The binder covered a largely helical surface of its target, a TetR C-terminal (Firmicutes type) domain-containing transcriptional regulator from Lachnospiraceae. Aromatic and aliphatic side chains lay there alongside charged ones, facing a three-helix minibinder of 73 residues. None of these binders was made or assayed, so every structure and outcome is a prediction.

Target sequence: MATGLLSGFDRAEDKCFDNIDTGNTDEIWNISSDAIREFIHYIYMHFDIFKLIICCSDGTEYNNYIDRIVERELNSMYRMYEALDEKGISYNRVAKNELHMIIHAYYACIFETVLHDFSKETALDSVQSLSSFFTAGWRKLLQI

Starting binder: SSSVKNAVLSRLADFIAVLLGIVYKDRLKKAKSEEEAEEVVEDKAEKLDEVERLLSEGDIEGLMELLEEYASQ

Here is the predicted structure of the unmutated complex.
């Protein structure tokens, strides 16, 4: 079941990555930043539901929401690597364990906005700052 | 853009899958027989298939309706 969901999403991302130009990888970062801001809008439309999942999940399943997101983002990173390789774009390959740590940290920071009951406006401002911070880190590590 | 919409859809599907996991774990604990437990597992699988269908159709509203349905349980 989860594999089928990943497969559908993977095909949509492959189309995005196929359009990467050698001289312009900025689109990847813009799409990522825009997606998180839009996701915040949906979270705040249904805030109590999302907070329940993030904060008050039963037992061992609580940690699975971040792990599911991280696994999807890891797969997305490897598809990006394949696209860069195919197009001959130079980049620095980051080890899988380091990708996992950084992606996990990113989403944990984002969900602090929910855990601490930020207003929607404060959450959007914070996420913009976090997105800028992590994008700079990714550019440094990946050299793109 | 469609790439932004797809990223949002996948994140919503992930949260719904976690919520379904929580709800159906509780139902499985409450099952009184192996037959009931099998029905719980099968029903979960059907709901996950519905999530996949809504994701493939790009139906954000359908995904949000599922989220609300299961959060009230």
């Amino acid at each position: 079941m989860a594999t089928g969901l990943l497969s559908g999403f993977d095909r949509a991302e492959d189309k995005c990555f196929d359009n990467i130009d050698t001289g312009n990888t900025d689109e990847i970062w813009n799409i990522s930043s825009d997606a998180i801001r839009e996701f915040i809008h949906y979270i705040y439309m249904h805030f109590d539901i999302f907070k329940l999942i993030i904060c008050c999940s039963d037992g061992t399943e609580y940690n699975n929401y971040i792990d599911r997101i991280v696994e999807r983002e890891l797969n997305s990173m490897y598809r990006m690597y394949e696209a860069l390789d195919e197009k001959g774009i130079s980049y620095n390959r980051v080890a899988k364990n380091e990708l996992h740590m950084i992606i996990h940290a990113y989403y944990a920071c984002i969900f602090e906005t929910v855990l601490h009951d930020f207003s929607k406006e404060t959450a959007l401002d914070s996420v913009q700052s976090l997105s800028s911070f992590f994008t700079a880190g990714w550019r440094k590590l990946l050299q793109i | 853009s469609s790439s932004v919409k797809n990223a949002v859809l996948s994140r919503l599907a992930d949260f719904i899958a976690v919520l379904l996991g929580i709800v159906y774990k509780d139902r499985l604990k409450k099952a009184k027989s192996e037959e009931e437990a099998e029905e719980v597992v099968e029903d979960k699988a059907e709901k996950l298939d519905e999530v996949e269908r809504l994701l493939s159709e790009g139906d954000i509203e359908g995904l949000m309706e599922l989220l609300e349905e299961y959060a009230s349980q």

The binder's first helix supplied much of the interface. Its F15 sat among target F39, F50, I53, I54, Y65 and F111, while its R11 and D14 formed salt bridges with target E73 and R72, respectively. The second helix touched target M1 and L5, and the third lay along target Y42, H46, I49 and F50. This binder was the first working design, the one that received mutations and served as the comparison until something ranked better.

N6V/L67M ranked about the same as the working design and was not kept. Binder N6 had touched target A12, and L67, on the third helix, had rested against target I49 and F50. The mutant could not be placed reliably, so the contacts of its new side chains were unknown.

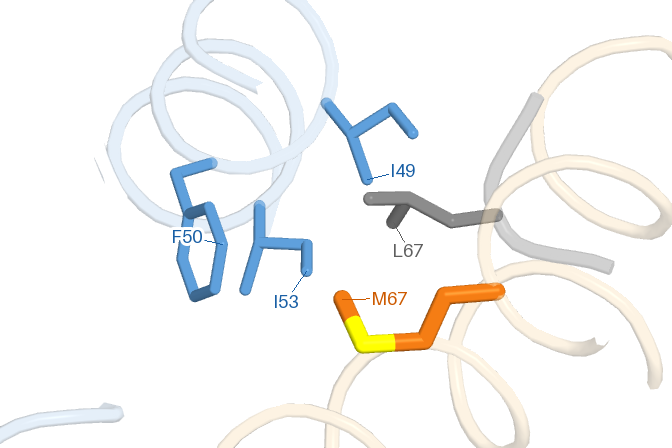
L67M is shown with the old side chain in gray, the new one in orange, and target I49, F50 and I53 in blue. The close-ups each come from a single predicted structure, whose polar contacts are dashed; some don't hold up in repeat predictions, and the text doesn't count them.

V4A left the ranking essentially unchanged and was set aside. Near the start of the first helix, alanine still met target D34 and A35 but no longer reached I31. Valine's extra methyl groups apparently added little there.

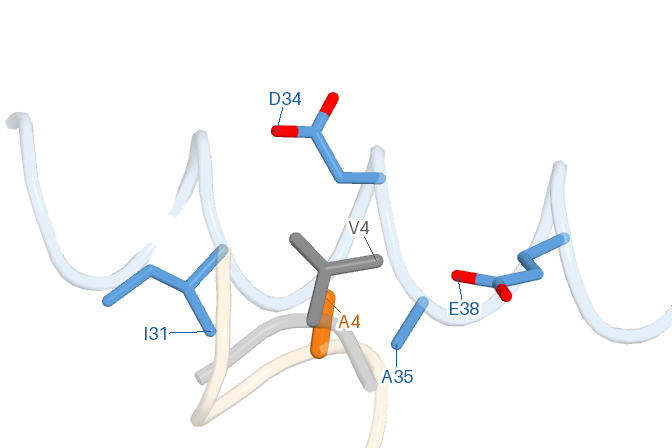
V4A is shown beside target I31, D34, A35 and E38.

The design carrying D14Y/L48I/D49N/L55F ranked worse. It removed the charge that paired with target R72 and altered three second-helix residues, of which only L48 had a steady target contact, with M1. Losing the salt bridge may have hurt, but no dependable structure emerged and the four effects could not be separated.

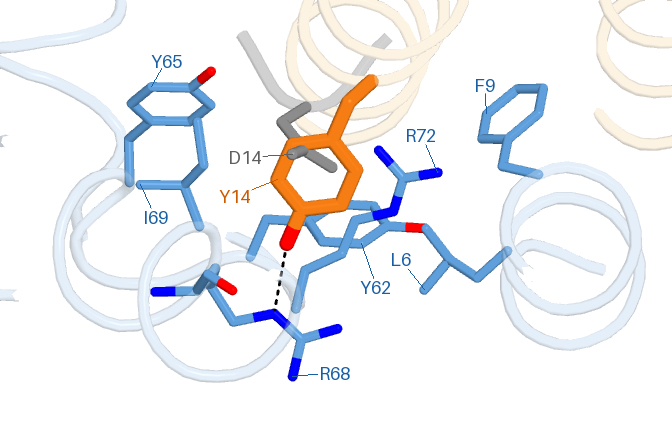
D14Y is shown with target residues including Y65, R68, I69 and R72.

R11L/V18Y also ranked worse. Leucine could reproduce neither binder R11's salt bridge to target E73 nor its hydrogen bond to Y107, and tyrosine put a large ring where valine had fitted against target I53 and Y65. Either change could have been responsible, and the modelled placement was too uncertain to say more.

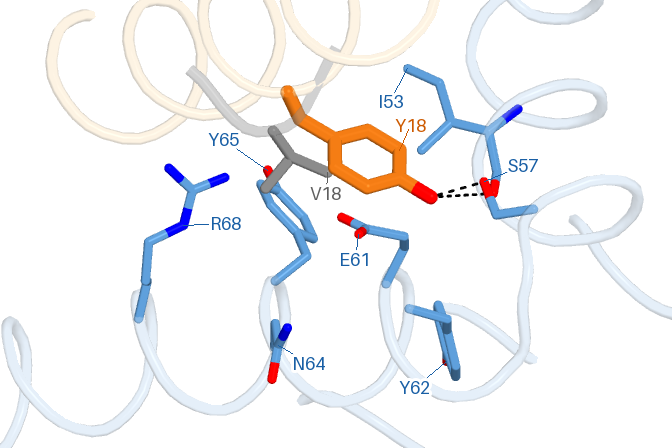
V18Y is shown near target I53, S57, Y62 and Y65.

With S3V, the ranking held about level. Valine kept the contact with target I31 and added one with C16, but the extra nonpolar surface at the tip of the binder's first helix brought no evident benefit. Serine stayed.

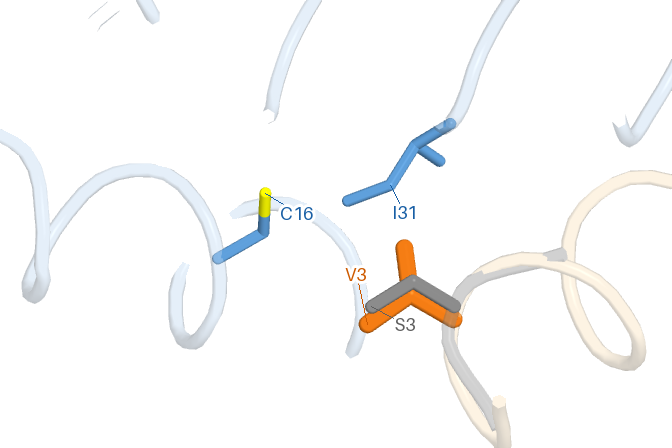
S3V is shown next to target C16 and I31.

L48Y made no real difference to the ranking and was left behind. The second-helix leucine had touched target M1, whereas tyrosine found no consistent partner. This suggested that contact with the very end of the target chain mattered little.

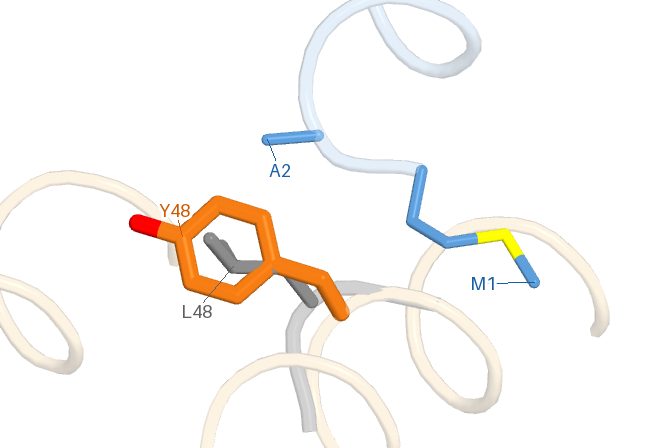
L48Y is shown with target M1 and A2.

R11Y/D14N ranked far better and became the working design. Binder Y11 kept arginine's contact with target F39 and a hydrogen bond to Y107, added contacts with A35, I36 and I69, and made a backbone hydrogen bond with Y65. Binder N14 lay against target Y65 and R68, hydrogen-bonding to the latter. Both original salt bridges were gone. A ring tipped with a hydroxyl plausibly suited this mostly nonpolar pocket better than a charged group, although neither mutation was tried alone.

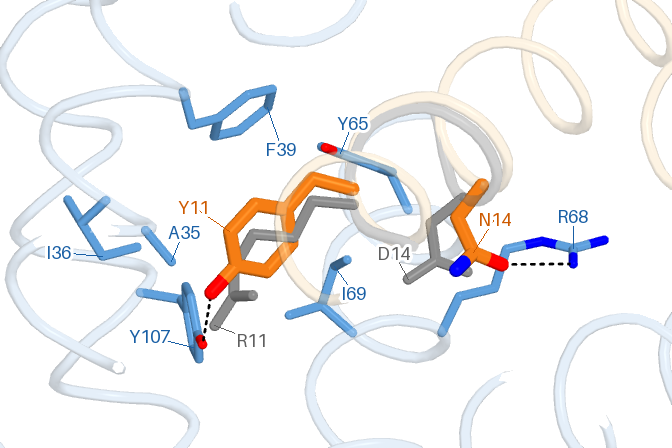
R11Y/D14N is shown among target A35, I36, F39, Y65, R68, I69 and Y107.

A7R ranked far better again and was carried forward. The first-helix alanine had only grazed target A35 and R72. Arginine stretched along target F17, S32 and A35 and formed a salt bridge with E73, and the binder shifted its seating. The gain belonged to this one mutation, probably because it filled spare room and gave E73 the positive partner it had lacked since binder R11 was replaced.

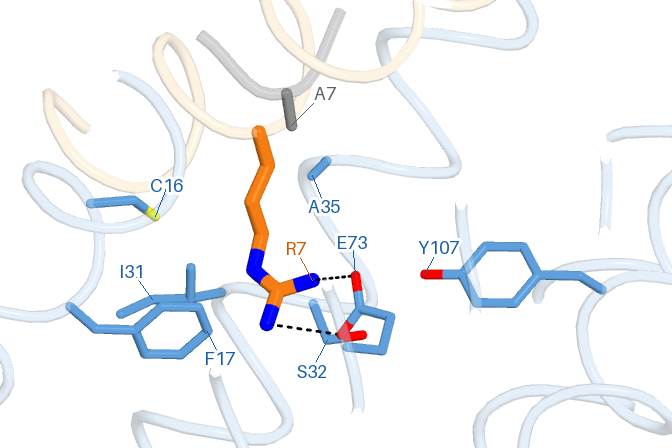
A7R is shown with target residues including F17, S32, A35 and E73.

L12V/L55N ranked worse than this new working design. The smaller valine still touched target F39, but binder L55, which by now leaned on target F9 and A12, gave way to an asparagine that merely brushed L6 and F9. The binder also shifted. A polar amide was probably a poor match for that nonpolar patch, though the trimming at position 12 may have contributed.

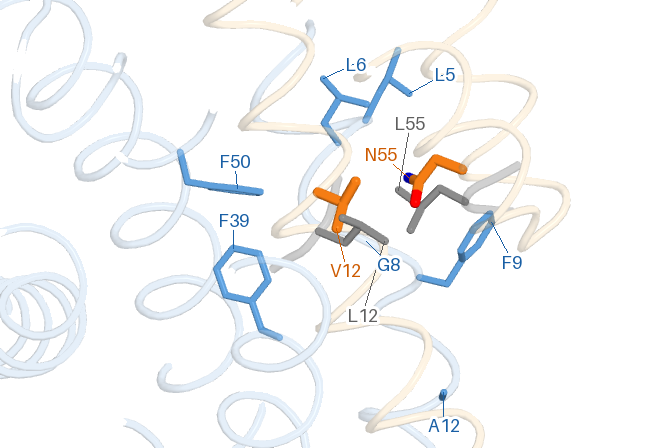
L12V/L55N is shown near target L6, F9, A12, F39 and F50.

The combination R7E/G21Y/L67A/A71L ranked far worse and gave no trustworthy complex. Glutamate put a negative charge where binder R7 had paired with target E73, making repulsion a reasonable suspect. The other mutations added bulk near target T60 and Y62 and reshaped the helix face that had covered target H46, I49 and F50, so the cause remained open.

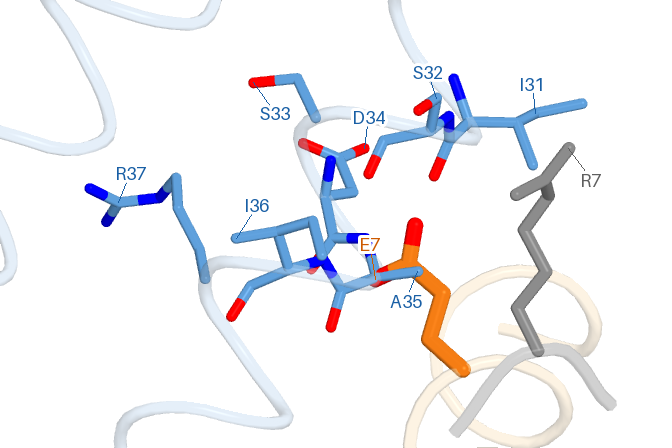
R7E, laid onto the earlier design's pose, is shown near target I31, S32, D34 and A35.

R7S/Y11L likewise ranked far worse. Serine lost the salt bridge to target E73 and scarcely reached I31 and A35. Leucine held on to target F39 and I69 but gave up A35, I36 and the hydrogen bond to Y107. Both replacements seemed too small for the spaces they inherited.

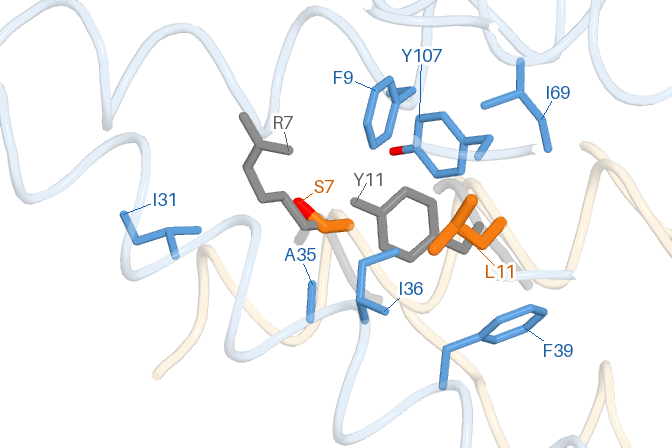
R7S/Y11L is shown with target I31, A35, I36, F39, I69 and Y107.

With S3G/R7K/L19I/V51I, the design ranked far worse. Lysine bridged to target E13 and E73 but lacked arginine's contact with F17, and glycine nearly lost touch with target I31. Binder I19 still met target I53, while I51 only skimmed target L5. These modest changes did not clearly explain so large a drop, but keeping a positive charge at position 7 was not enough to prevent it.

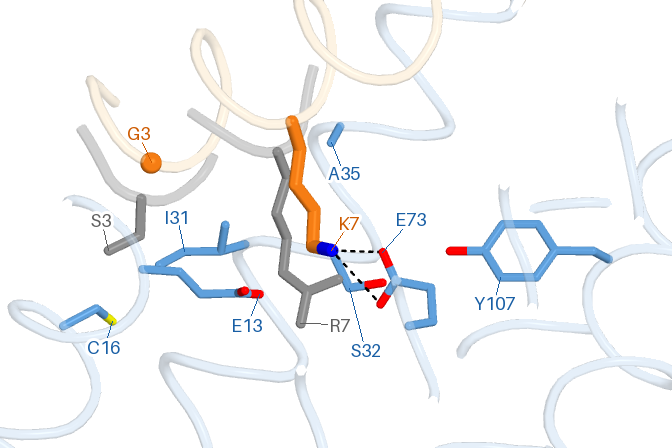
S3G and R7K are shown near target E13, I31, S32, A35 and E73.

Y11T/M64V ranked far worse too. Of the tyrosine's target partners, threonine retained only F39, whereas valine on the third helix preserved methionine's contacts with target Y42 and H46. That pattern pointed to the emptied pocket around binder position 11 as the likelier cause.

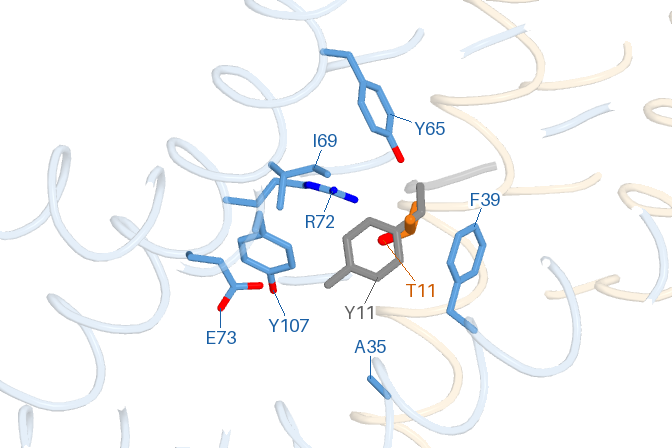
Y11T is shown among target A35, F39, I69 and Y107.

The pair L19V/L55V ranked worse. Binder V19 still reached target I53, and V55 kept target F9 but lost A12. Valine is shorter than leucine and less suited to helices, and either property might have mattered. Binder F15 also lost some contacts, though it had lost the same ones in V4A without penalty.

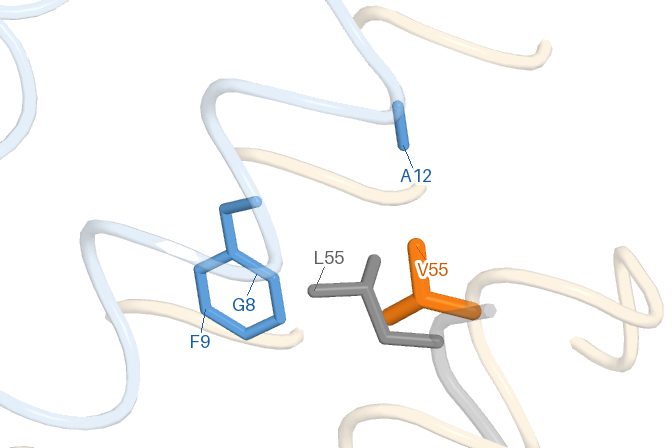
L55V is shown beside target G8, F9 and A12.

L12I/N14D/A17I/V18A ranked better, and all four first-helix mutations entered the working design. Binder I12 maintained the contact with target F39. The restored D14 exchanged a hydrogen bond to target R68 for a salt bridge with R72, while lying against R68 and I69. Binder I17 met target R68, where alanine had touched F9, and A18 kept only Y65 from valine's target partners I53, S57, Y62 and Y65. A better fit around the two target arginines may have outweighed the lost contacts, but no single mutation could be credited.

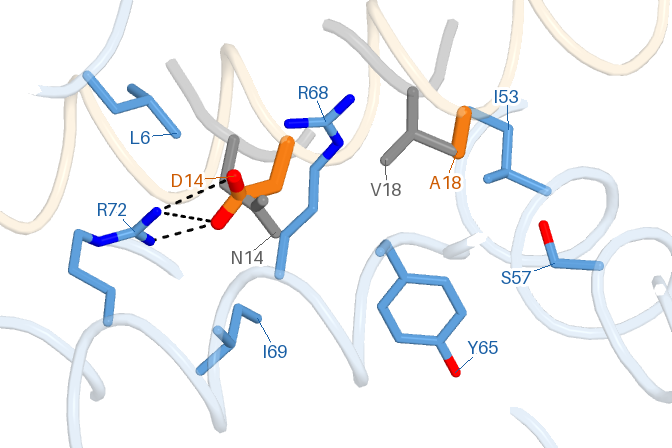
N14D and V18A are shown with target I53, S57, Y65, R68, I69 and R72.

I22L ranked about level with the updated working design, so isoleucine remained. Both isomers touched target C56, a contact that appeared indifferent to where the side chain branched.

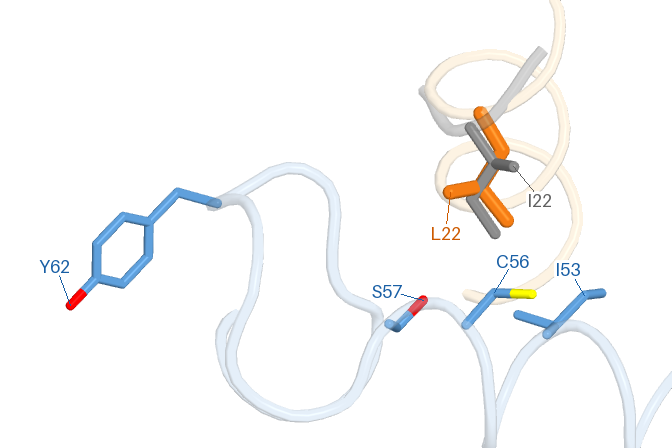
I22L is shown near target I53, C56, S57 and Y62.

On its own, L9F ranked worse. The binder's new phenylalanine lay against the target's F9, just as leucine had, and contacts appeared elsewhere with target Y42 and H46. The contacts did not account for the decline, a reminder that pairing two aromatic rings need not improve a design.

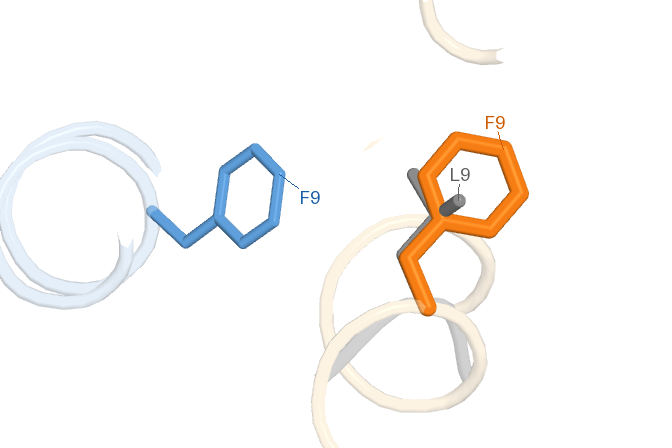
The binder's L9F is shown beside the target's F9.

I17L/A18G produced a design that ranked worse. Leucine touched target A2 instead of R68, and glycine lost target Y65, making only glancing contacts nearby. Glycine also tends to destabilize helices, so both looser packing and a less stable first helix were possible explanations.

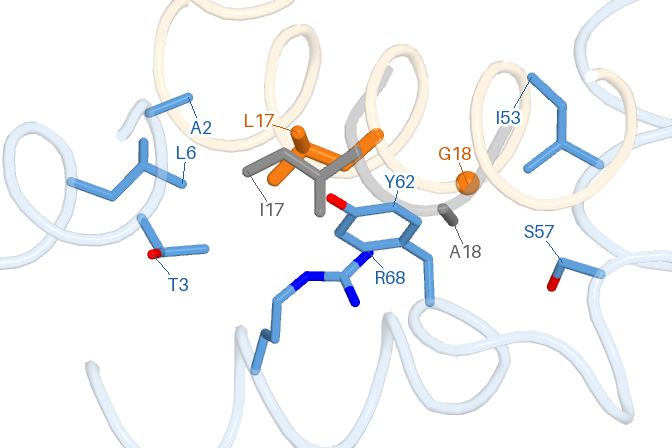
I17L/A18G is shown with target A2, I53, S57, Y62 and R68.

F15Y ranked far worse. Binder F15 had been enclosed by target F39, F50, I53, I54, Y65 and F111, and the mutation added just a hydroxyl. That group probably lacked room or a hydrogen-bonding partner in the nonpolar pocket, although the mutant's placement was too uncertain to confirm this.

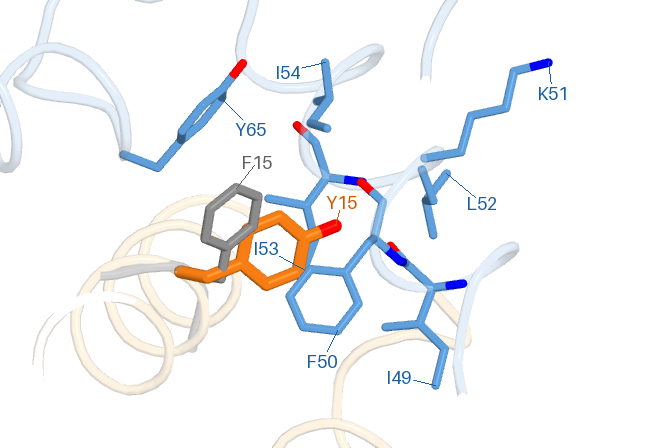
F15Y, laid onto the earlier design's pose, is shown among target F50, I53, I54 and Y65.

The best design overall was therefore the one reached with L12I/N14D/A17I/V18A. It ranked far better than the starting binder, and its interface was predicted with confidence. Because position 14 had returned to aspartate, its net mutations were A7R/R11Y/L12I/A17I/V18A.

Final binder: SSSVKNRVLSYIADFIIALLGIVYKDRLKKAKSEEEAEEVVEDKAEKLDEVERLLSEGDIEGLMELLEEYASQ

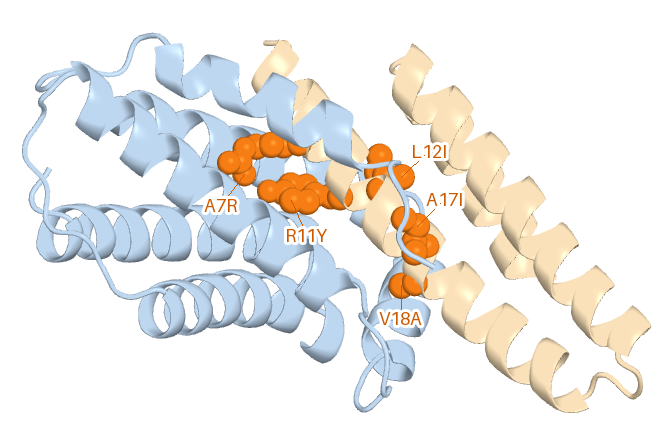
The whole final complex is shown with the target in pale blue, the binder in pale orange, and side chains that differ from the start as orange spheres.

For this target, the predictions favored a first helix anchored at binder positions 7, 11 and 15. They preferred arginine at 7, running past target S32 and A35 to pair with E13 and E73. At 11 they favored tyrosine, filling the space among target A35, I36, F39 and I69 and hydrogen-bonding to Y107. At 15 they called for phenylalanine, with no hydroxyl, in the nonpolar pocket around target F50 and I54. The best design supported these anchors with aspartate at 14 facing target R72, aliphatic side chains at 9, 12, 17, 19 and 55, and alanine at 18, though most of that evidence came from combined mutations. Its unchanged third helix covered target Y42, H46, I49 and F50.

Binder positions 3, 4, 22 and 48 tolerated the single substitutions tried. The predictions disfavored tyrosine at 15 and phenylalanine at 9, along with designs that replaced the arginine at 7, put leucine or threonine at 11, gave up leucine at 55, or introduced glycine into the first helix.